Researcher: The target is a UTRA domain-containing protein from the Terrabacteria group: MSFDLADANQTLTSKVITFKVTFPSPEVKERLTLSAQQPVYEIIRLRIIDGVNSVLEHTYMPVNLAPGLTDEILENSIYSYLKKDLHLTFAGAFRNIQADKADKYDQEYLECAPTDPVLEVEQVVYLDSGQPIEYSRSRNRYDRRGYTYLDVNNC

The starting design is a 68-residue minibinder: ERYVKPDDNSFDIDDEDSIRRLGEYLKKHFDKNDPEYKSVLEILVAHIKQYKGDNAEEYLEVFLKYAR

Predicted complex (target, then binder):
């Protein structure tokens, strides 16, 4: 998953800025294909790679599909928990990737200049059933993060 | 703003006040005879039990007191 941000030669730590239960907005309901008044986790994490603030993630996950999240899990690996403890399997993800100007929160949390760009990744992650389990927007510091894709099967 | 402060539909599950407010939200916005109320109540009870671990009983007591 794109949330495994560091390779073997880098140190990744995570700071939890927000961890709440939210009854979601219409946009979040639509992206997560939620019916009715189902609650979600609302999580904001700062990902720190080799001591540098690198990614600011804003994540929504249905509580009933990812039960039992804790600060300890959020500080380590959400997807390790989902795979190993909840035994969930994943079909893939939708991603929309855009360059943007650093806003006030990017400047505060990523410690970047107002003139610095950020890379925004909007993402929906799907279980093998086709059910969405994550809707997120991540703000990546331009000089710390890039996205690399290999298209196989030019089909 | 993408990091807008929580309004009355978002709840920090770290403390007793936030758990009380979550219970009050359910009481205000759900019909207790609606099957969805029971479903959402059970989901949140399970979450509080797992998140608080050995300390869950006092938080569940608060939550249920205000949700019902």
């Amino acid at each position: 998953m794109s949330f495994d941000l560091a390779d073997a030669n880098q140190t990744l730590t995570s700071k939890v800025i927000t961890f709440k239960v939210t009854f979601p907005s219409p946009e979040v309901k639509e992206r997560l294909t939620l019916s009715a008044q189902q609650p979600v986790y609302e999580i904001i994490r700062l990902r720190i790679i080799d001591g540098v603030n690198s990614v600011l993630e804003h994540t929504y996950m249905p509580v009933n599909l990812a039960p039992g999240l804790t600060d300890e899990i959020l500080e380590n690996s959400i997807y390790s928990y989902l795979k190993k403890d909840l035994h969930l399997t994943f079909a893939g993800a939708f991603r929309n990737i855009q360059a943007d100007k650093a806003d006030k929160y990017d400047q505060e949390y990523l410690e970047c200049a107002p003139t610095d760009p950020v890379l925004e990744v909007e993402q929906v992650v799907y279980l093998d059933s086709g059910q969405p389990i994550e809707y997120s927007r991540s703000r990546n510091r331009y000089d710390r993060r890039g996205y690399t894709y290999l298209d196989v099967n030019n089909c | 703003e993408r990091y807008v402060k929580p309004d009355d539909n978002s709840f920090d599950i770290d403390d007793e006040d936030s758990i009380r407010r979550l219970g009050e939200y359910l009481k205000k916005h759900f019909d207790k005879n609606d099957p969805e109320y029971k479903s959402v109540l059970e989901i949140l009870v399970a979450h509080i039990k797992q998140y608080k671990g050995d300390n869950a009983e006092e938080y569940l007591e608060v939550f249920l007191k205000y949700a019902r």

How does it sit?

Modeller: The structures and outcomes here are all computed, with no experiment behind them. The binder's opening loop puts Y3 against target I44, L56, H58 and Y105, then pairs its backbone, through N9 and F11, with target F23 and V21. Binder F11, L22, Y25, L26, F30 and V40 gather around target F23. The binder's second helix runs past target P39 and Y41 to the loop around G68.

Researcher: Binder Y51, in the second helix, touches target F19, T70 and D71 and hydrogen-bonds to D71. Does Y51F damage binding?

Modeller: It does; predicted binding suffers, and the variant has no reliable placement. Phenylalanine keeps the ring but lacks the hydroxyl, which suggests that polar tip helps locate the helix. We keep the starting design.

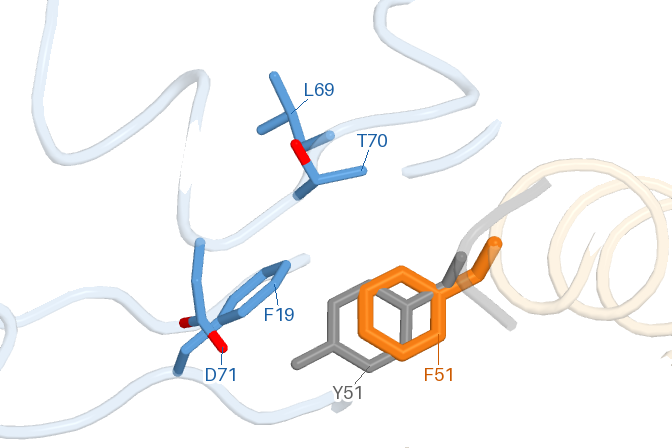
Y51F beside target F19, L69, T70 and D71, with the old side chain gray, the new one orange and target residues blue. In every panel, a dashed line is a polar contact in that particular model; the description keeps to bonds found in a majority of the models.

Researcher: Its neighbour, binder K52, makes no lasting contact with the target. Any penalty from K52M?

Modeller: None; it's a predicted bonus, and this becomes the working design. Methionine also stays off the target, and binder E36 stops leaning on target Q37. The contacts don't explain the gain, though methionine may suit the binder's own helix.

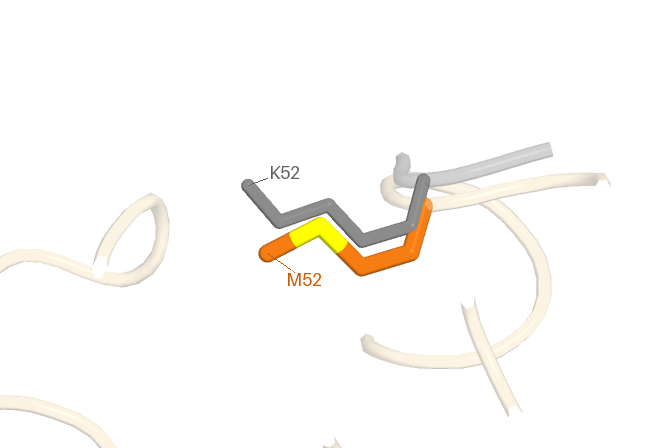
K52M, with no target residue near enough to draw.

Researcher: In the same helix, V40 rests against target F23 and P39, while H47 hydrogen-bonds to target Y41 and touches V63. What's the likely effect of V40N with H47Y?

Modeller: Likely a large loss in binding, so neither is kept. The binder's position becomes uncertain. One change makes a nonpolar contact polar and the other puts a larger ring beside target Y41, and this variant can't separate them.

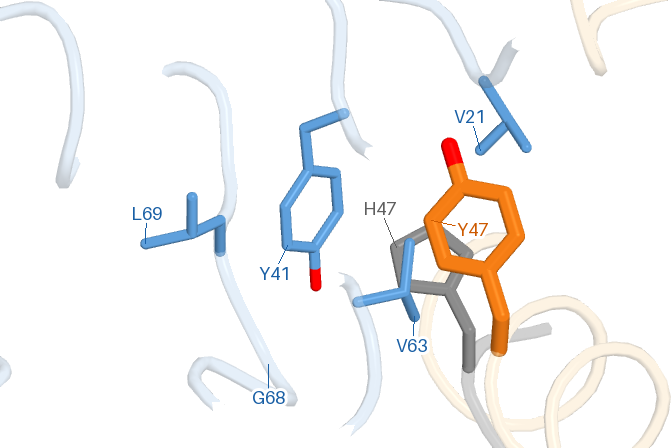
H47Y among target V21, Y41, V63, G68 and L69.

Researcher: Binder Q50 lies against target G68. Does Q50Y make the binder stickier?

Modeller: No, it's predicted to be far less sticky, and we set it aside. No dependable arrangement emerges. A ring can lie well against the exposed backbone of a glycine, so the old contact offers no clear explanation.

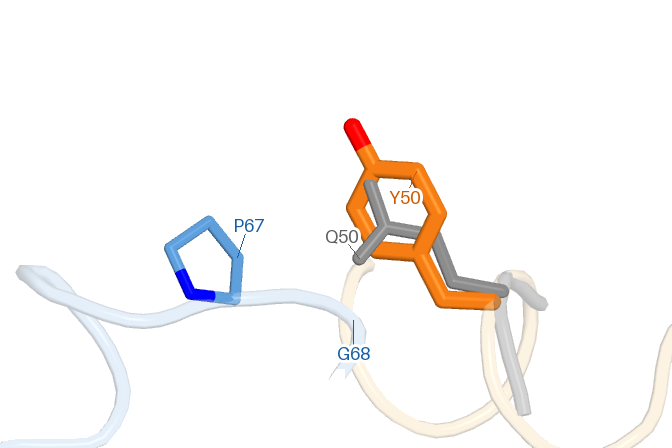
Q50Y next to target P67 and G68.

Researcher: Binder F11 pairs its backbone with target V21 and touches F23; binder I43 meets target V63 and N64. Is binding better after F11I and I43P, or not?

Modeller: Not. It's predicted to be far worse, with no settled binding mode, and both are dropped. Proline lacks the backbone hydrogen a helix needs and may kink the second helix, while isoleucine removes an aromatic partner for target F23. Either could be responsible.

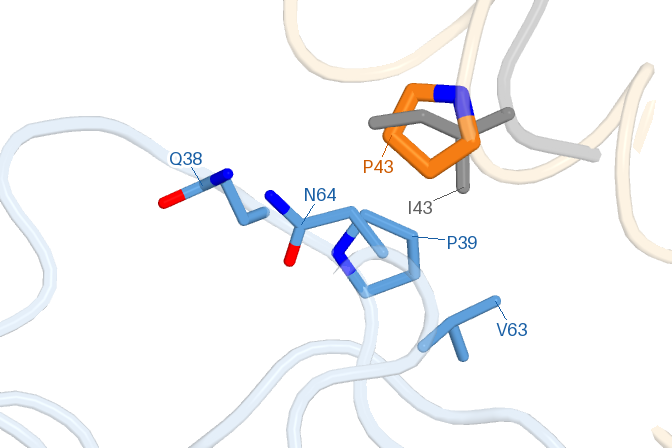
I43P near target Q38, P39, V63 and N64.

Researcher: Y25, in the binder's first helix, contacts target F23, and binder L44 contacts target P39. Assess whether Y25F with L44R damages binding.

Modeller: It does; computed binding suffers badly, and we keep neither. The variant can't be placed with confidence. A long, charged arginine on a nonpolar contact looks the likelier problem, but the missing tyrosine hydroxyl isn't cleared.

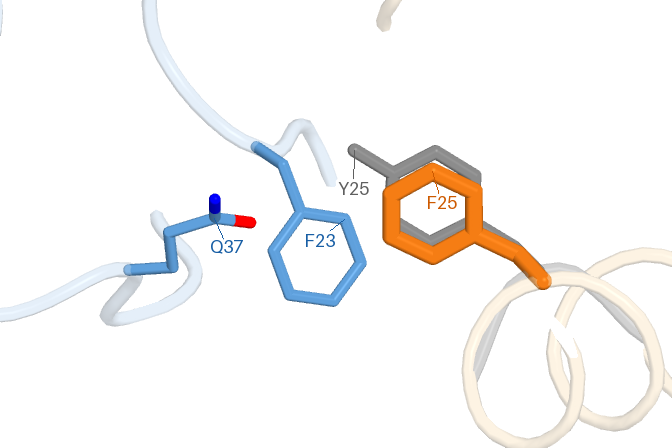
Y25F near target F23 and Q37, with the variant laid onto the earlier design's pose.

Researcher: At the binder's tip, E1 grazes target K104 and V4 has no regular partner. Any penalty from E1L plus V4A?

Modeller: Yes, a predicted penalty, so the working design stands. Binder L1 reaches target H58 and Y105, while A4 stays clear. The new contacts may not repay the loss of a negative charge near target K104, or the smaller A4 may be the cost.

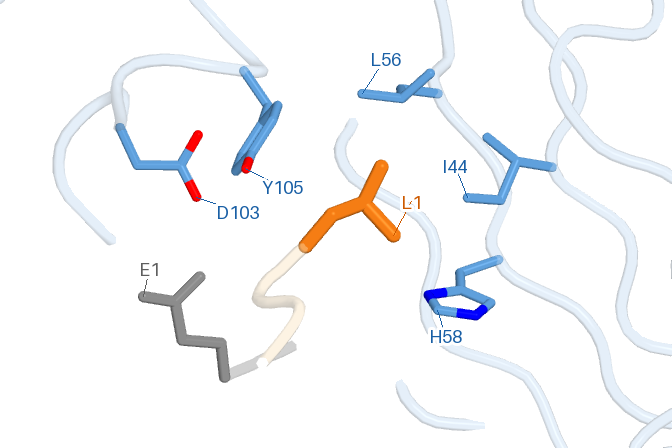
E1L with target I44, L56, H58, D103 and Y105, the old binder laid onto the new pose.

Researcher: Binder Y3 nestles against target I44, L56, H58 and Y105. What's the likely effect of Y3E?

Modeller: Likely a loss in binding, and it isn't kept. Glutamate lets go of that whole patch, although binder E36 regains target Q37. This largely nonpolar surface probably favors a broad ring over a carboxylate that prefers water.

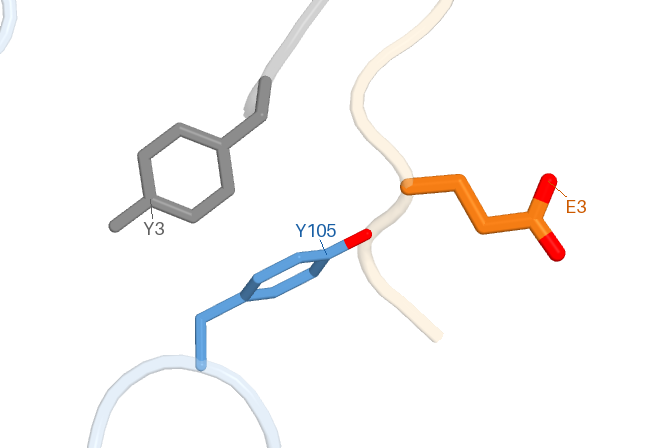
Y3E beside target Y105, the old binder laid onto the new pose.

Researcher: In the working design, binder E1 still skims target K104, and binder Y51 rests on target F19. Does E1L with Y51Q make it stickier?

Modeller: No, less sticky in the prediction, so both go. Binder L1 meets target L56, H58 and R137. Binder Q51 hydrogen-bonds to the backbone of target L69, and binder H47 picks up target V21. Glutamine supplies a polar tip but gives up the ring against target F19, which may matter. However, E1L has now appeared in both this and an earlier losing pair.

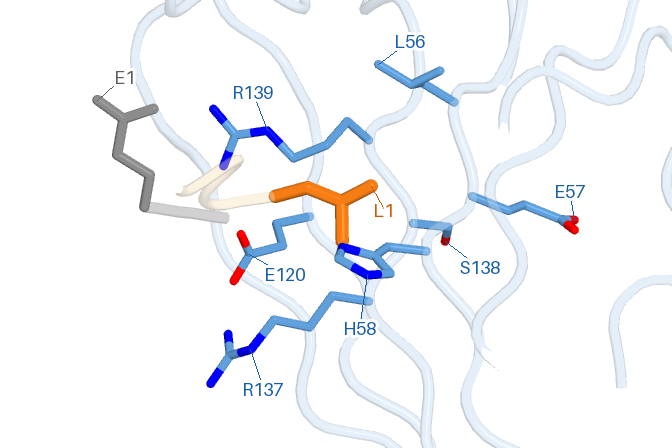
E1L near target L56, H58, R137 and R139, the old binder laid onto the new pose.

Researcher: Binder V40 touches target F23 and P39, and binder Q50 touches target G68. Is binding better after V40N and Q50Y together, or not?

Modeller: Better, yes, as modelled, and this is the new working design. Binder N40 hydrogen-bonds to the backbone of target Q37 and touches Q38. Binder Y50 lies against target G68 and bonds to its backbone. Target Y41 trades its hydrogen bond with binder H47 for one with binder Y51. Binder I13 moves from target V21 to K20 and Y41, and binder L22 eases off target F23.

Since Q50Y fares badly alone, it seems to need N40, perhaps because backbone bonds at both places seat the helix differently. That also casts suspicion on H47Y in the earlier pairing with V40N.

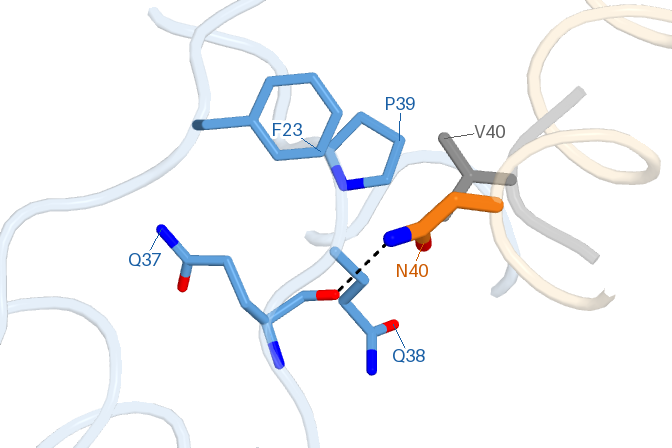
V40N beside target F23, Q37, Q38 and P39.

Researcher: Binder Y3 still covers target I44, L56, H58 and Y105, and binder N9 hydrogen-bonds with target T22 and F23. Do Y3L and N9Q damage binding?

Modeller: They do; predicted binding suffers heavily, and both are discarded. No convincing complex forms. Leucine covers less surface than tyrosine, and glutamine's extra carbon could misplace the amide that bonds to the target's backbone. Their shares of the loss are unknown.

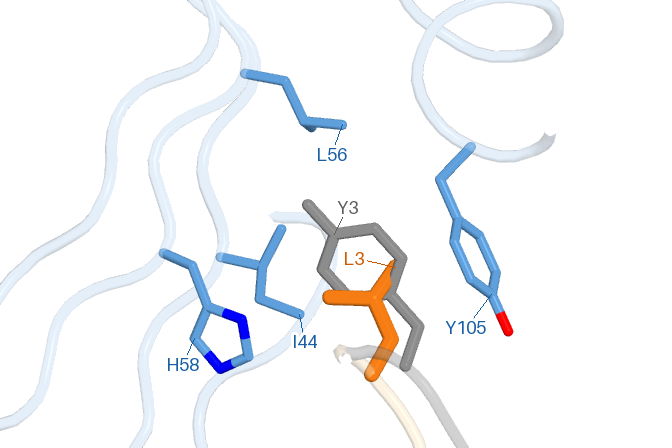
Y3L facing target I44, L56, H58 and Y105.

Researcher: Binder E1 now has no stable partner. Binder R2 forms salt bridges with target D103 and D106 but also presses against target R139. Any penalty from E1D with R2P?

Modeller: None; the prediction is a bonus, and both join the working design. Binder P2 rests against target Y105, and D1 just brushes it. Proline sits well on aromatic rings and stiffens a loop, and removing arginine ends a like-charge encounter. Those effects may outweigh the lost salt bridges, though D1 could contribute too.

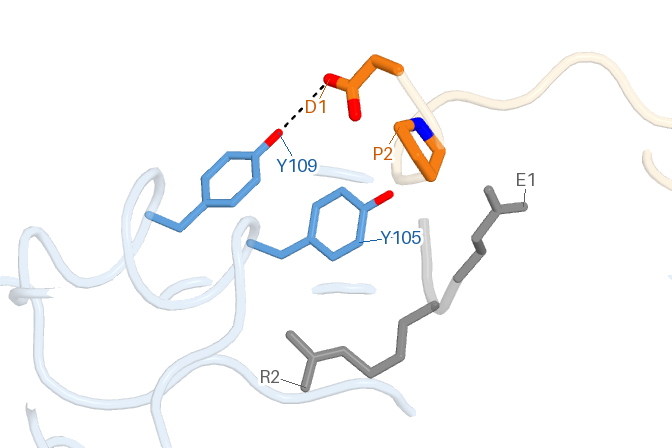
R2P and E1D near target Y105 and Y109, the old binder laid onto the new pose.

Researcher: Binder F11 still pairs with target V21 and touches F23, which binder L22 only skims. What's the likely effect of F11V and L22F?

Modeller: Likely a large loss in binding, so we keep neither. The docking becomes unreliable. A ring added at binder position 22 may not replace the one removed at 11, or it may crowd the binder's core.

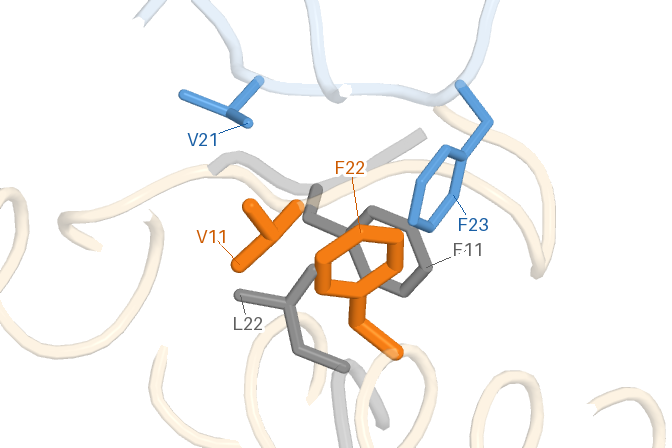
F11V and L22F beside target V21 and F23.

Researcher: Binder Y51 now lies against target Y41, G68 and L69, hydrogen-bonding to Y41 and the L69 backbone. F63, in the binder's third helix, stays off the target. Do Y51L and F63L make it stickier?

Modeller: No, far less sticky by prediction, and neither stays. The binder finds no well-defined seat. Leucine can't make the tyrosine's side-chain hydrogen bonds, and shrinking binder F63 might also loosen the fold.

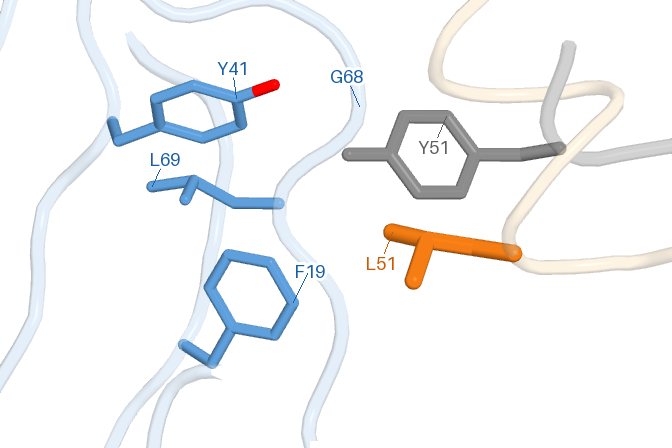
Y51L among target F19, Y41, G68 and L69.

Researcher: Binder E24 and S39, in the first and second helices, have no consistent target contacts. Is binding better after E24Q and S39D, or not?

Modeller: Not. It's expected to be far worse, and both are rejected. Neither new residue engages the target, yet binder Y50 loses its bond to target G68, and binder H47 takes over target Y41 from binder Y51. The helix seems to shift, for reasons the contacts don't reveal.

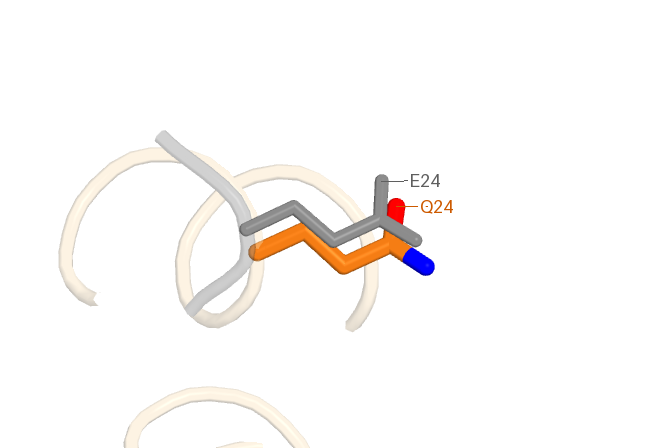
E24Q, with no target residue within drawing range.

Researcher: L26, in the binder's first helix, makes only glancing contact with target F23. Assess whether L26S damages binding.

Modeller: It does; modelled binding suffers severely, and leucine stays. The variant has no trustworthy placement. So light a contact hardly accounts for that, and leucine probably supports the binder's own nonpolar core, which a small, polar serine would weaken.

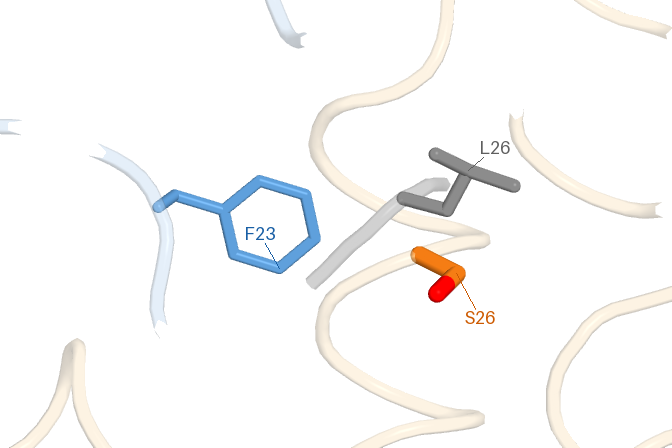
L26S beside target F23.

Researcher: Binder F30, in a loop, touches target F23 and Q37, and binder Y51 holds target Y41, G68 and L69. Any penalty from F30Y with Y51L?

Modeller: Yes, a large predicted penalty, so the working design is unchanged. Binder Y30 bonds to the backbone of target Q37, but binder E36 loses its bond there. Binder L51 only grazes target L69, binder Y50 loses its bond to target G68, and binder H47 moves onto target Y41 and V63. Both variants containing Y51L fare badly, which points to the missing tyrosine without clearing F30Y.

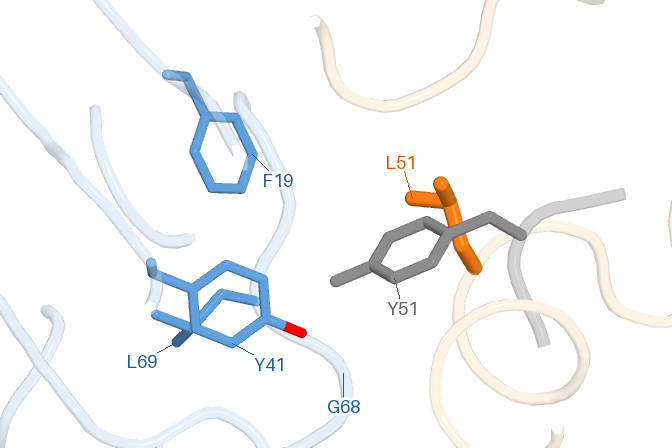
Y51L with target F19, Y41, G68 and L69.

Researcher: Which design comes out best overall?

Modeller: The one carrying E1D, R2P, V40N, Q50Y and K52M. Its predicted binding is far better than the start's, with a confidently modelled interface: DPYVKPDDNSFDIDDEDSIRRLGEYLKKHFDKNDPEYKSNLEILVAHIKYYMGDNAEEYLEVFLKYAR

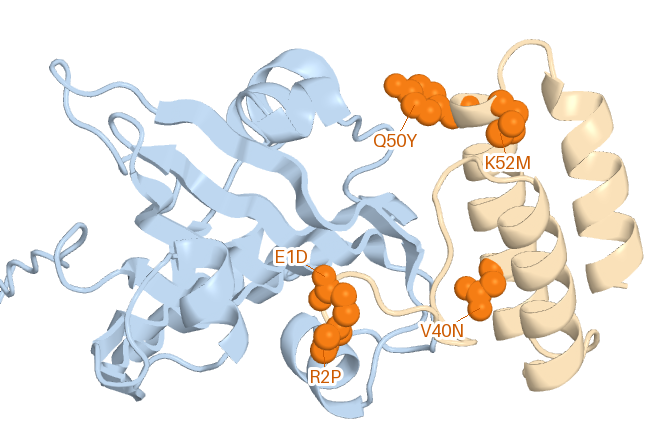
The whole final complex, with the target pale blue, the binder pale orange and side chains that differ from the start as orange spheres.

Researcher: So what does this target want from a binder?

Modeller: The predictions favor tyrosine at binder position 3, covering target I17, I44, L56, Y105 and Y109, preceded by aspartate and proline. They favor keeping binder N9 and F11 paired with the target's backbone at F23 and V21, and the rings of binder F11, Y25 and F30 around target F23.

Along the second helix, they favor nonpolar I43 and L44 against target P39, and N40 with Y50, as a pair, bonding to the target's backbone at Q37 and G68. Binder position 51 does best with both ring and hydroxyl, engaging target Y41 and L69. With little or no target contact, binder L26 and M52 are also preferred.

They disfavor glutamate at binder position 3, serine at 26, phenylalanine at 51, and Y50 without N40. On evidence from paired changes only, they also argue against shrinking binder F11, proline at 43, arginine at 44, leucine at 1 or 51, and E24Q with S39D.